Scientist: The target is acyl carrier protein from Mesangiospermae: MASLFTTSVTHLPSRLTSTQFTMAEPETLKIVQTTIAKQLSIDDDETTVAPATKFVDLGADSLDTVEILMALEEQFGVSIGESGAENISTVQDAADQIQKVKAADA

The starting antibody Fv, with heavy (HC) and light (LC) chains each numbered sequentially, is: VH: QVQLVQSGAEVKKPGSSVKVSCKASGGTFSRFATHWVRQAPGQGLEWMGGILLFLGTEDYNQRFKGRVTITADESTSTAYMELSSLRSEDTAVYYCARSGGIGRGSGLVAYWGQGTLVTVSS VL: DIVMTQTPLSLSVTPGQPASISCRSSQSFVLGNRESKFHWYLQKPGQSPQLLIYFVSNRYSGVPDRFSGSGSGTDFTLKISRVEAEDVGVYYCMQQRQDILTFGQGTKLEIK

The predicted pose of the binder on its target:
Amino acid sequence: MASLFTTSVTHLPSRLTSTQFTMAEPETLKIVQTTIAKQLSIDDDETTVAPATKFVDLGADSLDTVEILMALEEQFGVSIGESGAENISTVQDAADQIQKVKAADA
Amino acid sequence: QVQLVQSGAEVKKPGSSVKVSCKASGGTFSRFATHWVRQAPGQGLEWMGGILLFLGTEDYNQRFKGRVTITADESTSTAYMELSSLRSEDTAVYYCARSGGIGRGSGLVAYWGQGTLVTVSS
Amino acid sequence: DIVMTQTPLSLSVTPGQPASISCRSSQSFVLGNRESKFHWYLQKPGQSPQLLIYFVSNRYSGVPDRFSGSGSGTDFTLKISRVEAEDVGVYYCMQQRQDILTFGQGTKLEIK
Repeated sequence: MASLFTTSVTHLPSRLTSTQFTMAEPETLKIVQTTIAKQLSIDDDETTVAPATKFVDLGADSLDTVEILMALEEQFGVSIGESGAENISTVQDAADQIQKVKAADA
Repeated sequence: QVQLVQSGAEVKKPGSSVKVSCKASGGTFSRFATHWVRQAPGQGLEWMGGILLFLGTEDYNQRFKGRVTITADESTSTAYMELSSLRSEDTAVYYCARSGGIGRGSGLVAYWGQGTLVTVSS
Repeated sequence: DIVMTQTPLSLSVTPGQPASISCRSSQSFVLGNRESKFHWYLQKPGQSPQLLIYFVSNRYSGVPDRFSGSGSGTDFTLKISRVEAEDVGVYYCMQQRQDILTFGQGTKLEIK
């Protein structure tokens, strides 16, 4: 009974101390996928707009990417900074950045 | 309601450089691309390049082969185009043009500066 | 290298008559069901270019309904149903592709 929390001090009860888990919640990811598909006029299909899919592989240029990020900001009521935007290349990246900014603004 | 105001006309000698400025008012400067387009006397429009600060991207027309440098300063809402190693055929009116927000058309190049005449003569 | 070819390069039109300008792109770049990023600009004498038609067929704010655009693939057309004196200038097609802008050579419209 006594060993559960000592198996790894890196498994702290505080889930918030494990910042490597800032991956987007499934609900956030789905909303992001739907928004991207709508912005690019793609039939919404989770296999087409998959988490690992790059914006460039969906045919998005830089301006399309800004429009997607602005739509996501409006959808979630958040603001993405330039340092965050520079690191976004996949659908998952966008969802994770949204989740990160939501947590910081809350 | 974006307005773009460019720096004044310049006379340059061959081999020198010119730096043209374009100050924007209205809108969020970093989130919209600024393009540079030139027009030699009696000629058509030629795209030189563009910059988008929000994503940190720059694109250039290969015809200029590194002679063009486009920069921007968000704090002053000003974009710059520098053309080096000037030649007489670089005599032209230089326009800045900005993409800007009309919903789905936010990537449209819809706002144009007044143009800056650069004359290259010996 | 994308080449945008306009025809004709010059037009002289009697006021009230229609005008038509064609633009051909050497390559089409459309992914999925997205609209072509193909636009028309007018440069009136002594002025900066102004946007007329965006995404093939949409009139920009303040553009009269006598202007219309159409086309698909590599072939696009601008039509003016009844030319007026204020329509004089040079018309340019432009295509946006992968953050690159390419203009046609221009078509000069004059009144007879």

Colleague: All structures and outcomes here are computed predictions, not binding measurements.

Scientist: Does HC G101R with LC L31Y give better affinity than the starting design has?

Colleague: Yes, better predicted affinity. In CDR-H3, the glycine has no stable partner, whereas arginine reaches target M70. In CDR-L1, tyrosine keeps leucine's contact with target G59 and adds L58. Both larger side chains may cover more surface, so neither gets sole credit. This mutant becomes the baseline.

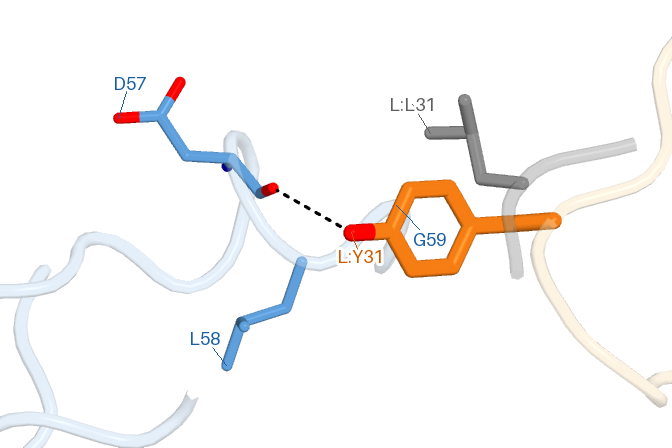
LC L31Y near target D57, L58 and G59, with the old side chain gray, the new one orange and target residues blue. Each close-up shows one of several predicted models, with close polar atoms joined by dashes; the text goes by what most predictions agree on, which may be fewer bonds.

Scientist: Is HC L55F with LC R34K beneficial, detrimental or neutral?

Colleague: Detrimental, as modelled. In CDR-H2, phenylalanine meets the same target residues as leucine: S62, T65, V66 and A85. In CDR-L1, arginine lies against target L40, hydrogen-bonds to the L58 and G59 backbone and forms a salt bridge with D64. Lysine keeps none of this, suggesting that positive charge alone is insufficient. The baseline stays.

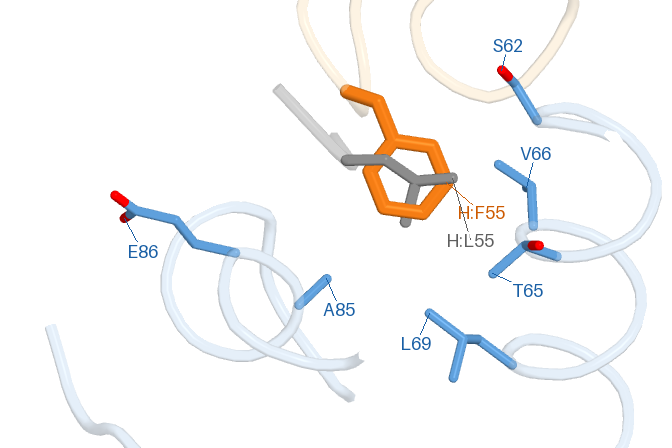
HC L55F near target S62, T65, V66 and A85.

Scientist: Do LC Y31F and LC R34P improve recognition of the target?

Colleague: No, predicted recognition worsens, and both are dropped. Phenylalanine keeps target L58 but trades G59 for I42. Proline, with no charge or hydrogen-bond donor, gives up all of arginine's contacts. That seems the likelier cause, though these CDR-L1 mutations come together.

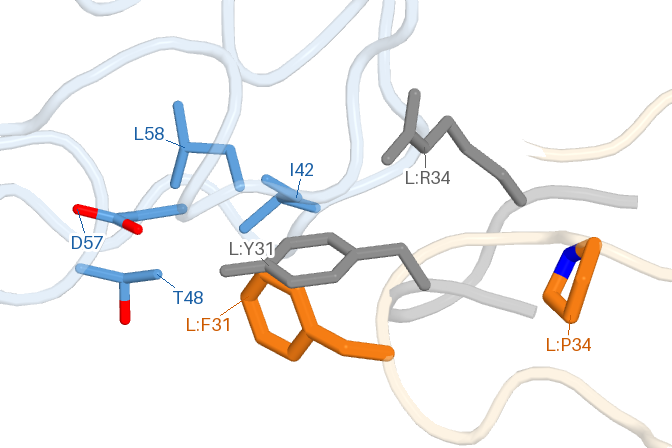
LC R34P and Y31F near target I42, T48, D57 and L58, with the old binder overlaid on the new pose.

Scientist: Is complex formation favoured or disfavoured by HC L53F with LC N33V?

Colleague: Disfavoured in the prediction, so neither is kept. The CDR-H2 leucine only grazes target E86, while phenylalanine rests on E82. The CDR-L1 asparagine brushes target S41 and D43, while valine sits against S41 and I42. Meanwhile, HC F54 exchanges target V66 for G81, so the added packing may cost a more useful hydrophobic contact.

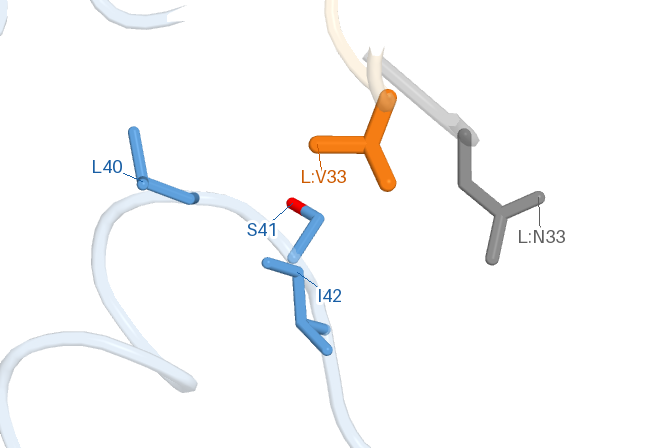
LC N33V near target L40, S41 and I42, with the old binder overlaid on the new pose.

Scientist: Does HC L52N with LC R34Y give better affinity than the baseline?

Colleague: No, far poorer predicted affinity, and the baseline stands. The mutant has no reliable pose, so only the old contacts are informative. The CDR-H2 leucine lies on target S62, L63 and V66, a largely nonpolar patch that probably suits asparagine poorly. Tyrosine also cannot replace arginine's salt bridge to target D64.

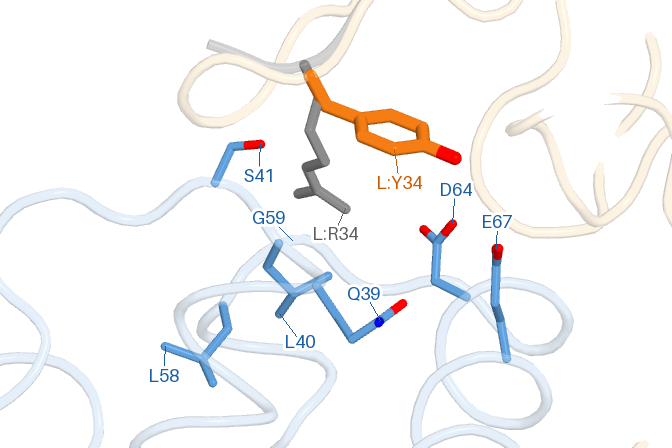
LC R34Y overlaid on the earlier pose, near target L40, L58, G59 and D64.

Scientist: How would you label HC R31S with HC L52K?

Colleague: Strongly detrimental in the prediction, with no trustworthy placement on the target. The CDR-H1 arginine pairs with target E73 and hydrogen-bonds to the I80 backbone; serine is uncharged and probably too short for either. Lysine would bring a charge to the patch around target L63 and V66. Either could be responsible, and neither is kept.

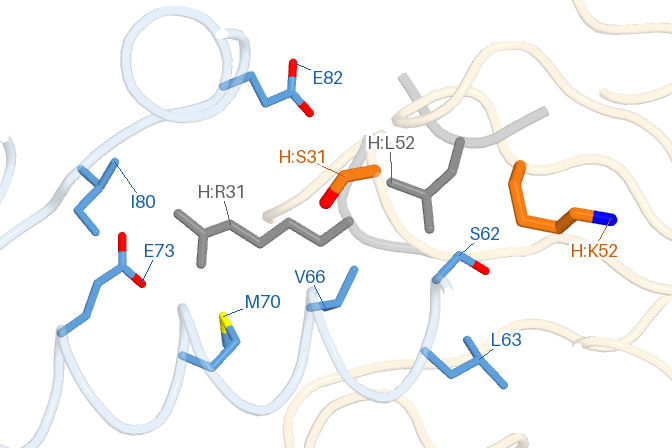
HC R31S and L52K near target L63, V66, E73 and I80.

Scientist: Does recognition improve with HC R101V and LC D99N?

Colleague: No, it is predicted to worsen, so the baseline holds. Valine touches target M70 as arginine does. In CDR-L3, asparagine preserves aspartate's hydrogen bonds to target S62 and removes a like charge beside D61. Elsewhere, HC T57 loses its hydrogen bond to target S62, but others form to target E67 and D43. These contacts don't readily explain the decline.

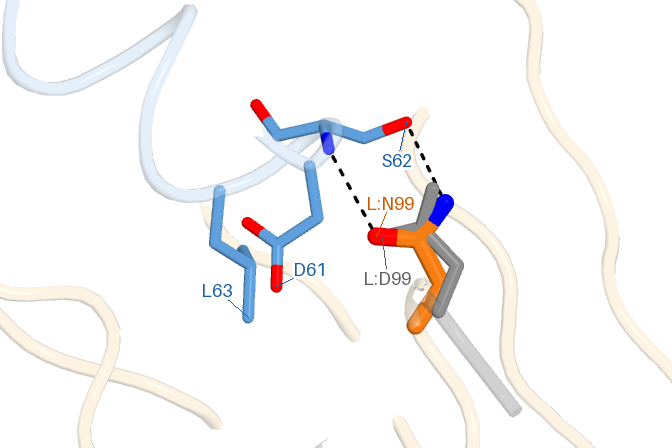
LC D99N near target D61, S62 and L63.

Scientist: Does HC F54L favour or disfavour complex formation?

Colleague: Neither; predicted formation is about the same. This CDR-H2 phenylalanine lies across target V66, L69, I80, E82 and A85. Leucine loses L69 and I80, and the hydrogen bond from HC S30 to target E82 also goes. A smaller hydrophobic side chain apparently suffices, but the baseline retains phenylalanine.

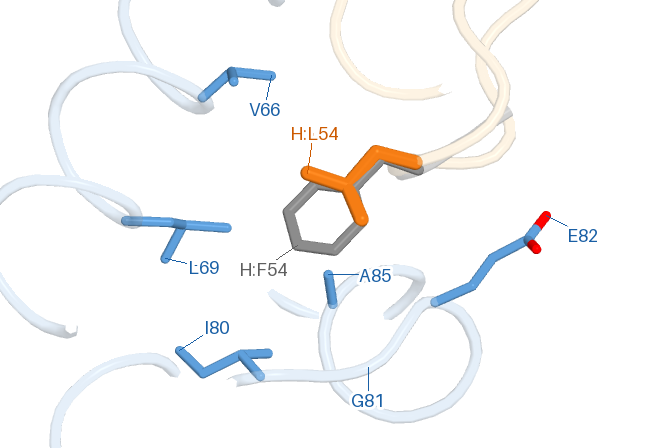
HC F54L near target V66, L69, I80, E82 and A85.

Scientist: Does HC F54H give better affinity?

Colleague: No, much poorer predicted affinity, so phenylalanine stays. Histidine keeps target E82 and A85 but loses the hydrophobic V66, L69 and I80, while HC R31 loses its bond to the target I80 backbone. Since leucine is tolerated, this site seems to need nonpolar character more than a ring.

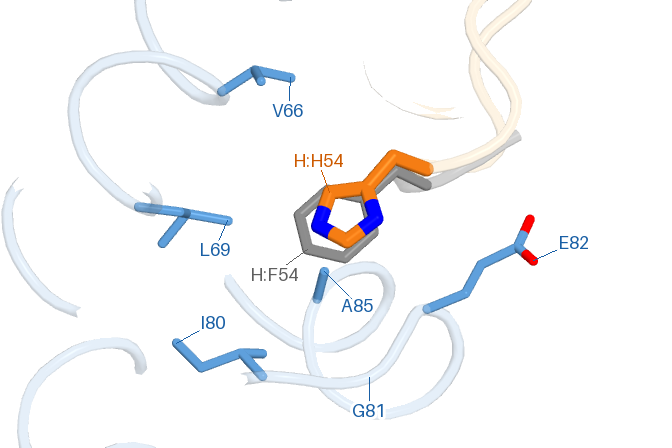
HC F54H near target V66, L69, I80, E82 and A85.

Scientist: Beneficial, detrimental or neutral: which fits HC G107D?

Colleague: Beneficial, as modelled, and it joins the baseline. The CDR-H3 glycine hardly reaches target L63, whereas aspartate sits against both L63 and E67, although HC L52 loses its own contact with target L63. The added packing may outweigh the like charge near E67, but the contacts don't explain why an acid should suit this spot.

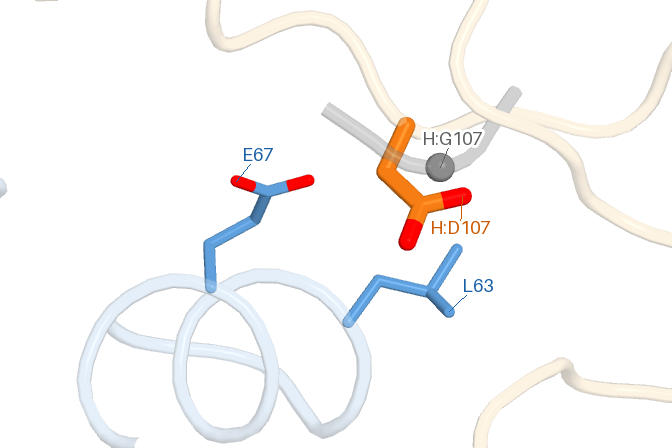
HC G107D near target L63 and E67.

Scientist: Do HC G105K and LC Q98P confer improved recognition?

Colleague: No, computed recognition worsens, and neither carries forward. In CDR-H3, lysine only skims target E67, as glycine does, forming no salt bridge. In CDR-L3, proline rests on target D61, which glutamine merely brushes. HC S106 gains contact with target E67 while HC D107 loses its packing there. Altered loop flexibility might contribute, but the cause is unclear.

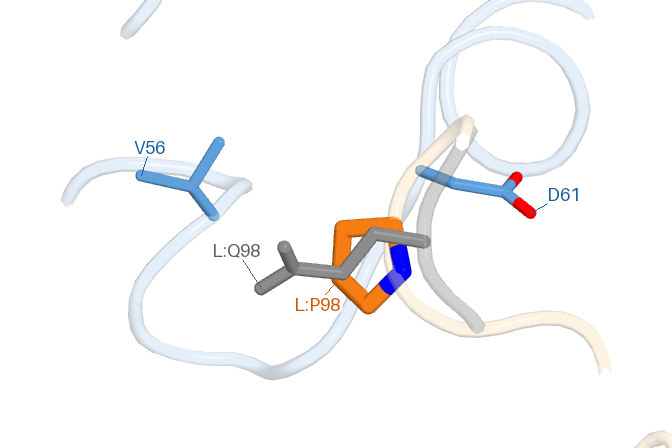
LC Q98P near target V56 and D61.

Scientist: Is complex formation favoured or disfavoured by HC R31G with HC D107S?

Colleague: Strongly disfavoured in the prediction, leaving no dependable pose. Glycine cannot make arginine's salt bridge to target E73, and serine may not reproduce aspartate's packing against target L63 and E67. Both mutants lacking HC R31 fare very badly, though each carries a second mutation. The baseline is unchanged.

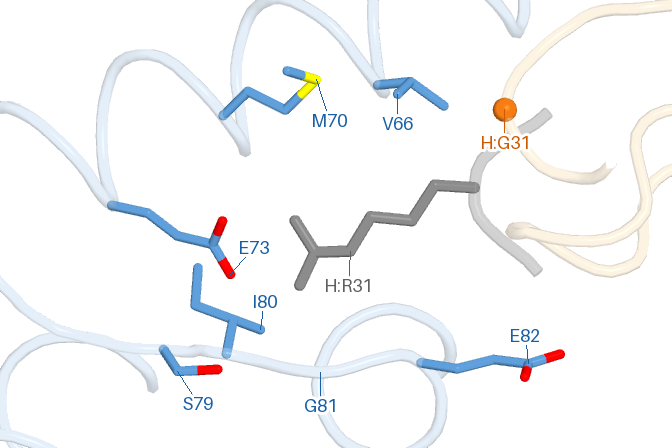
HC R31G near target M70, E73, I80 and E82.

Scientist: Is affinity better with HC T57S and LC D99F?

Colleague: No, it is expected to be far poorer, and the mutant's position is uncertain. The CDR-H2 threonine and CDR-L3 aspartate both hydrogen-bond to target S62. Serine retains a hydroxyl, but phenylalanine is bulky and cannot make those bonds, making it the likelier culprit. Both are dropped.

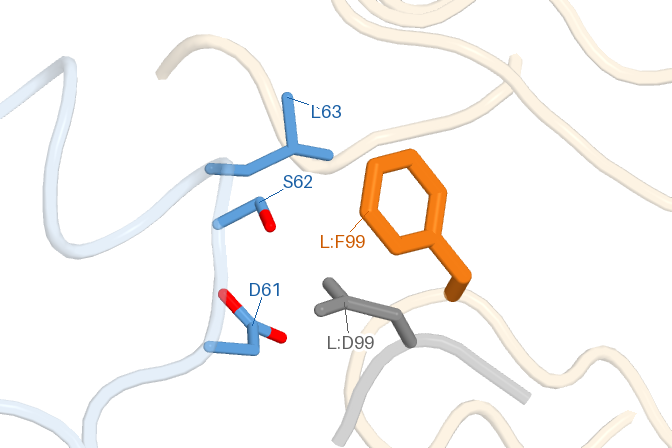
LC D99F overlaid on the earlier pose, near target D61, S62 and L63.

Scientist: Which label suits HC V109I with LC Y31F?

Colleague: Beneficial in the prediction, and this mutant becomes the baseline. Tyrosine at this stage touches only target G59, while phenylalanine also meets L58. HC R101 loses its contact with target M70. Neither valine nor isoleucine at HC 109, in CDR-H3, contacts the target consistently, so any effect there is presumably indirect.

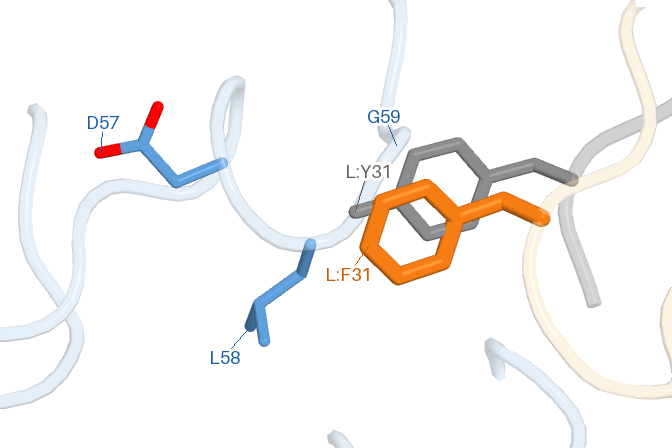
LC Y31F near target D57, L58 and G59.

Scientist: Does reversing just one of those, with LC F31Y, improve recognition?

Colleague: No; predicted recognition is essentially unaffected. Tyrosine keeps target G59 and loses L58, while HC R101 regains target M70. The hydroxyl seems to matter little, which points to HC V109I for the preceding gain, perhaps through packing within the antibody. Phenylalanine stays in the baseline.

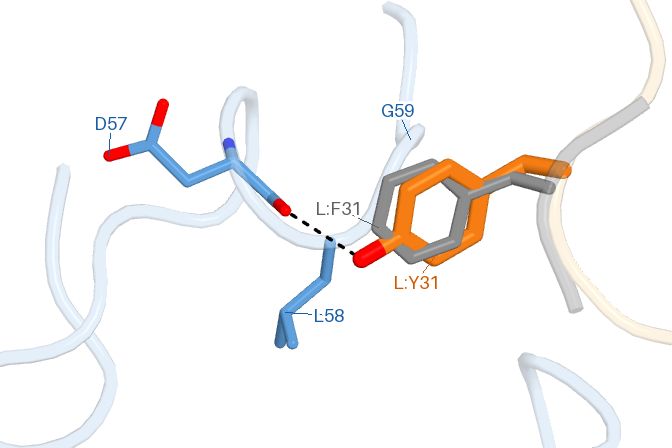
LC F31Y near target D57, L58 and G59.

Scientist: Does LC R34W favour or disfavour the complex?

Colleague: It disfavours the modelled complex, so arginine stays. Tryptophan lies against target G59 but loses the backbone hydrogen bond there, the L40 contact and the D64 salt bridge. Together with the earlier replacements, this single mutation suggests that the site needs arginine's combination of reach, charge and hydrogen-bond donors.

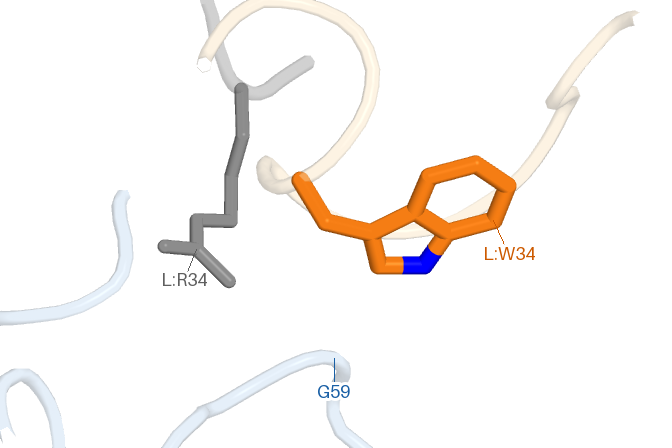
LC R34W near target G59, with the old binder overlaid on the new pose.

Scientist: Does LC D99G give better affinity than the baseline?

Colleague: No, far poorer predicted affinity. Aspartate rests against target D61 and S62 and hydrogen-bonds to both the side chain and backbone of S62. Glycine only grazes D61, and HC A33 also loses target L63. Holding S62 apparently matters more than relieving repulsion from D61, so aspartate remains.

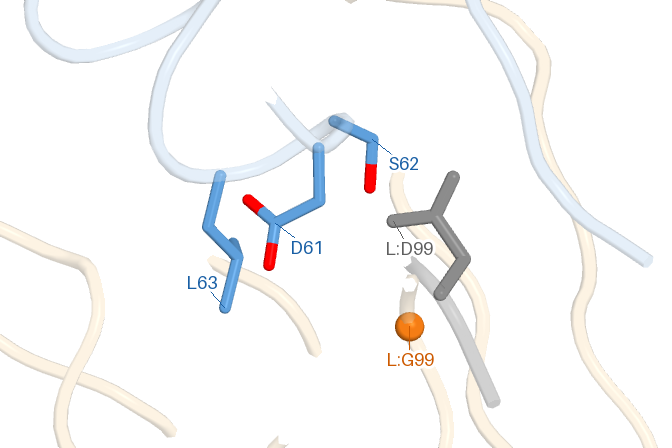
LC D99G near target D61, S62 and L63.

Scientist: Is HC S30Y with LC D99K beneficial, detrimental or neutral?

Colleague: Strongly detrimental, as modelled, with no reliable pose. The CDR-H1 serine only brushes target E82, and tyrosine adds considerable bulk there. Lysine might seem to complement target D61, but its side chain cannot accept hydrogen bonds from S62. That loss would fit the glycine result, though tyrosine may contribute. Neither is kept.

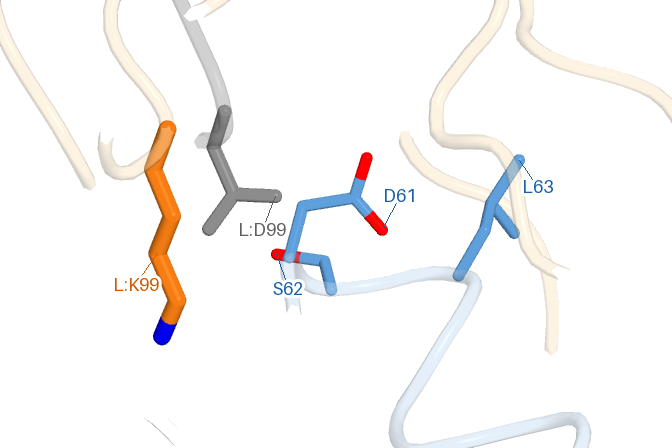
LC D99K near target D61, S62 and L63.

Scientist: Which design is best overall?

Colleague: The one carrying HC G101R, HC G107D, HC V109I and LC L31F. It is predicted to bind far better than the start, with a confidently modelled interface: VH: QVQLVQSGAEVKKPGSSVKVSCKASGGTFSRFATHWVRQAPGQGLEWMGGILLFLGTEDYNQRFKGRVTITADESTSTAYMELSSLRSEDTAVYYCARSGRIGRGSDLIAYWGQGTLVTVSS VL: DIVMTQTPLSLSVTPGQPASISCRSSQSFVFGNRESKFHWYLQKPGQSPQLLIYFVSNRYSGVPDRFSGSGSGTDFTLKISRVEAEDVGVYYCMQQRQDILTFGQGTKLEIK

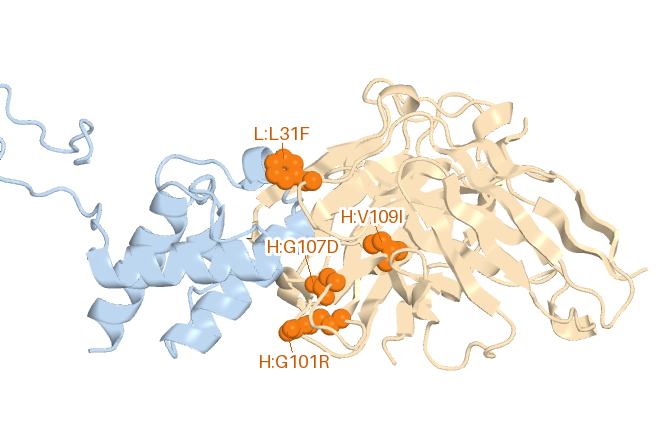
The whole final complex, with the target pale blue, the binder pale orange and side chains that differ from the start as orange spheres.

Scientist: What does this target want from a binder?

Colleague: The predictions favour nonpolar side chains over the target's helical surface around L63 and V66, supplied by HC A33, L52, F54 and L55. At HC 54, phenylalanine or leucine serves. Around that patch, they favour positive charges meeting the target's acids: HC R31 with E73, HC R101 with E67 in the final model, LC K37 with D61 and D64, and arginine specifically at LC 34 with D64.

They also favour hydrogen bonds to target S62 from LC D99 and HC T57, aspartate over glycine at HC 107, and probably isoleucine at HC 109. Either phenylalanine or tyrosine suits LC 31.

They argue against histidine at HC 54, replacing LC R34 or LC D99 and, less certainly, polar residues at HC 52 or losing HC R31. Charge alone is a poor guide, since both favoured aspartates sit beside target acids, where their packing or hydrogen bonds appear to repay the cost.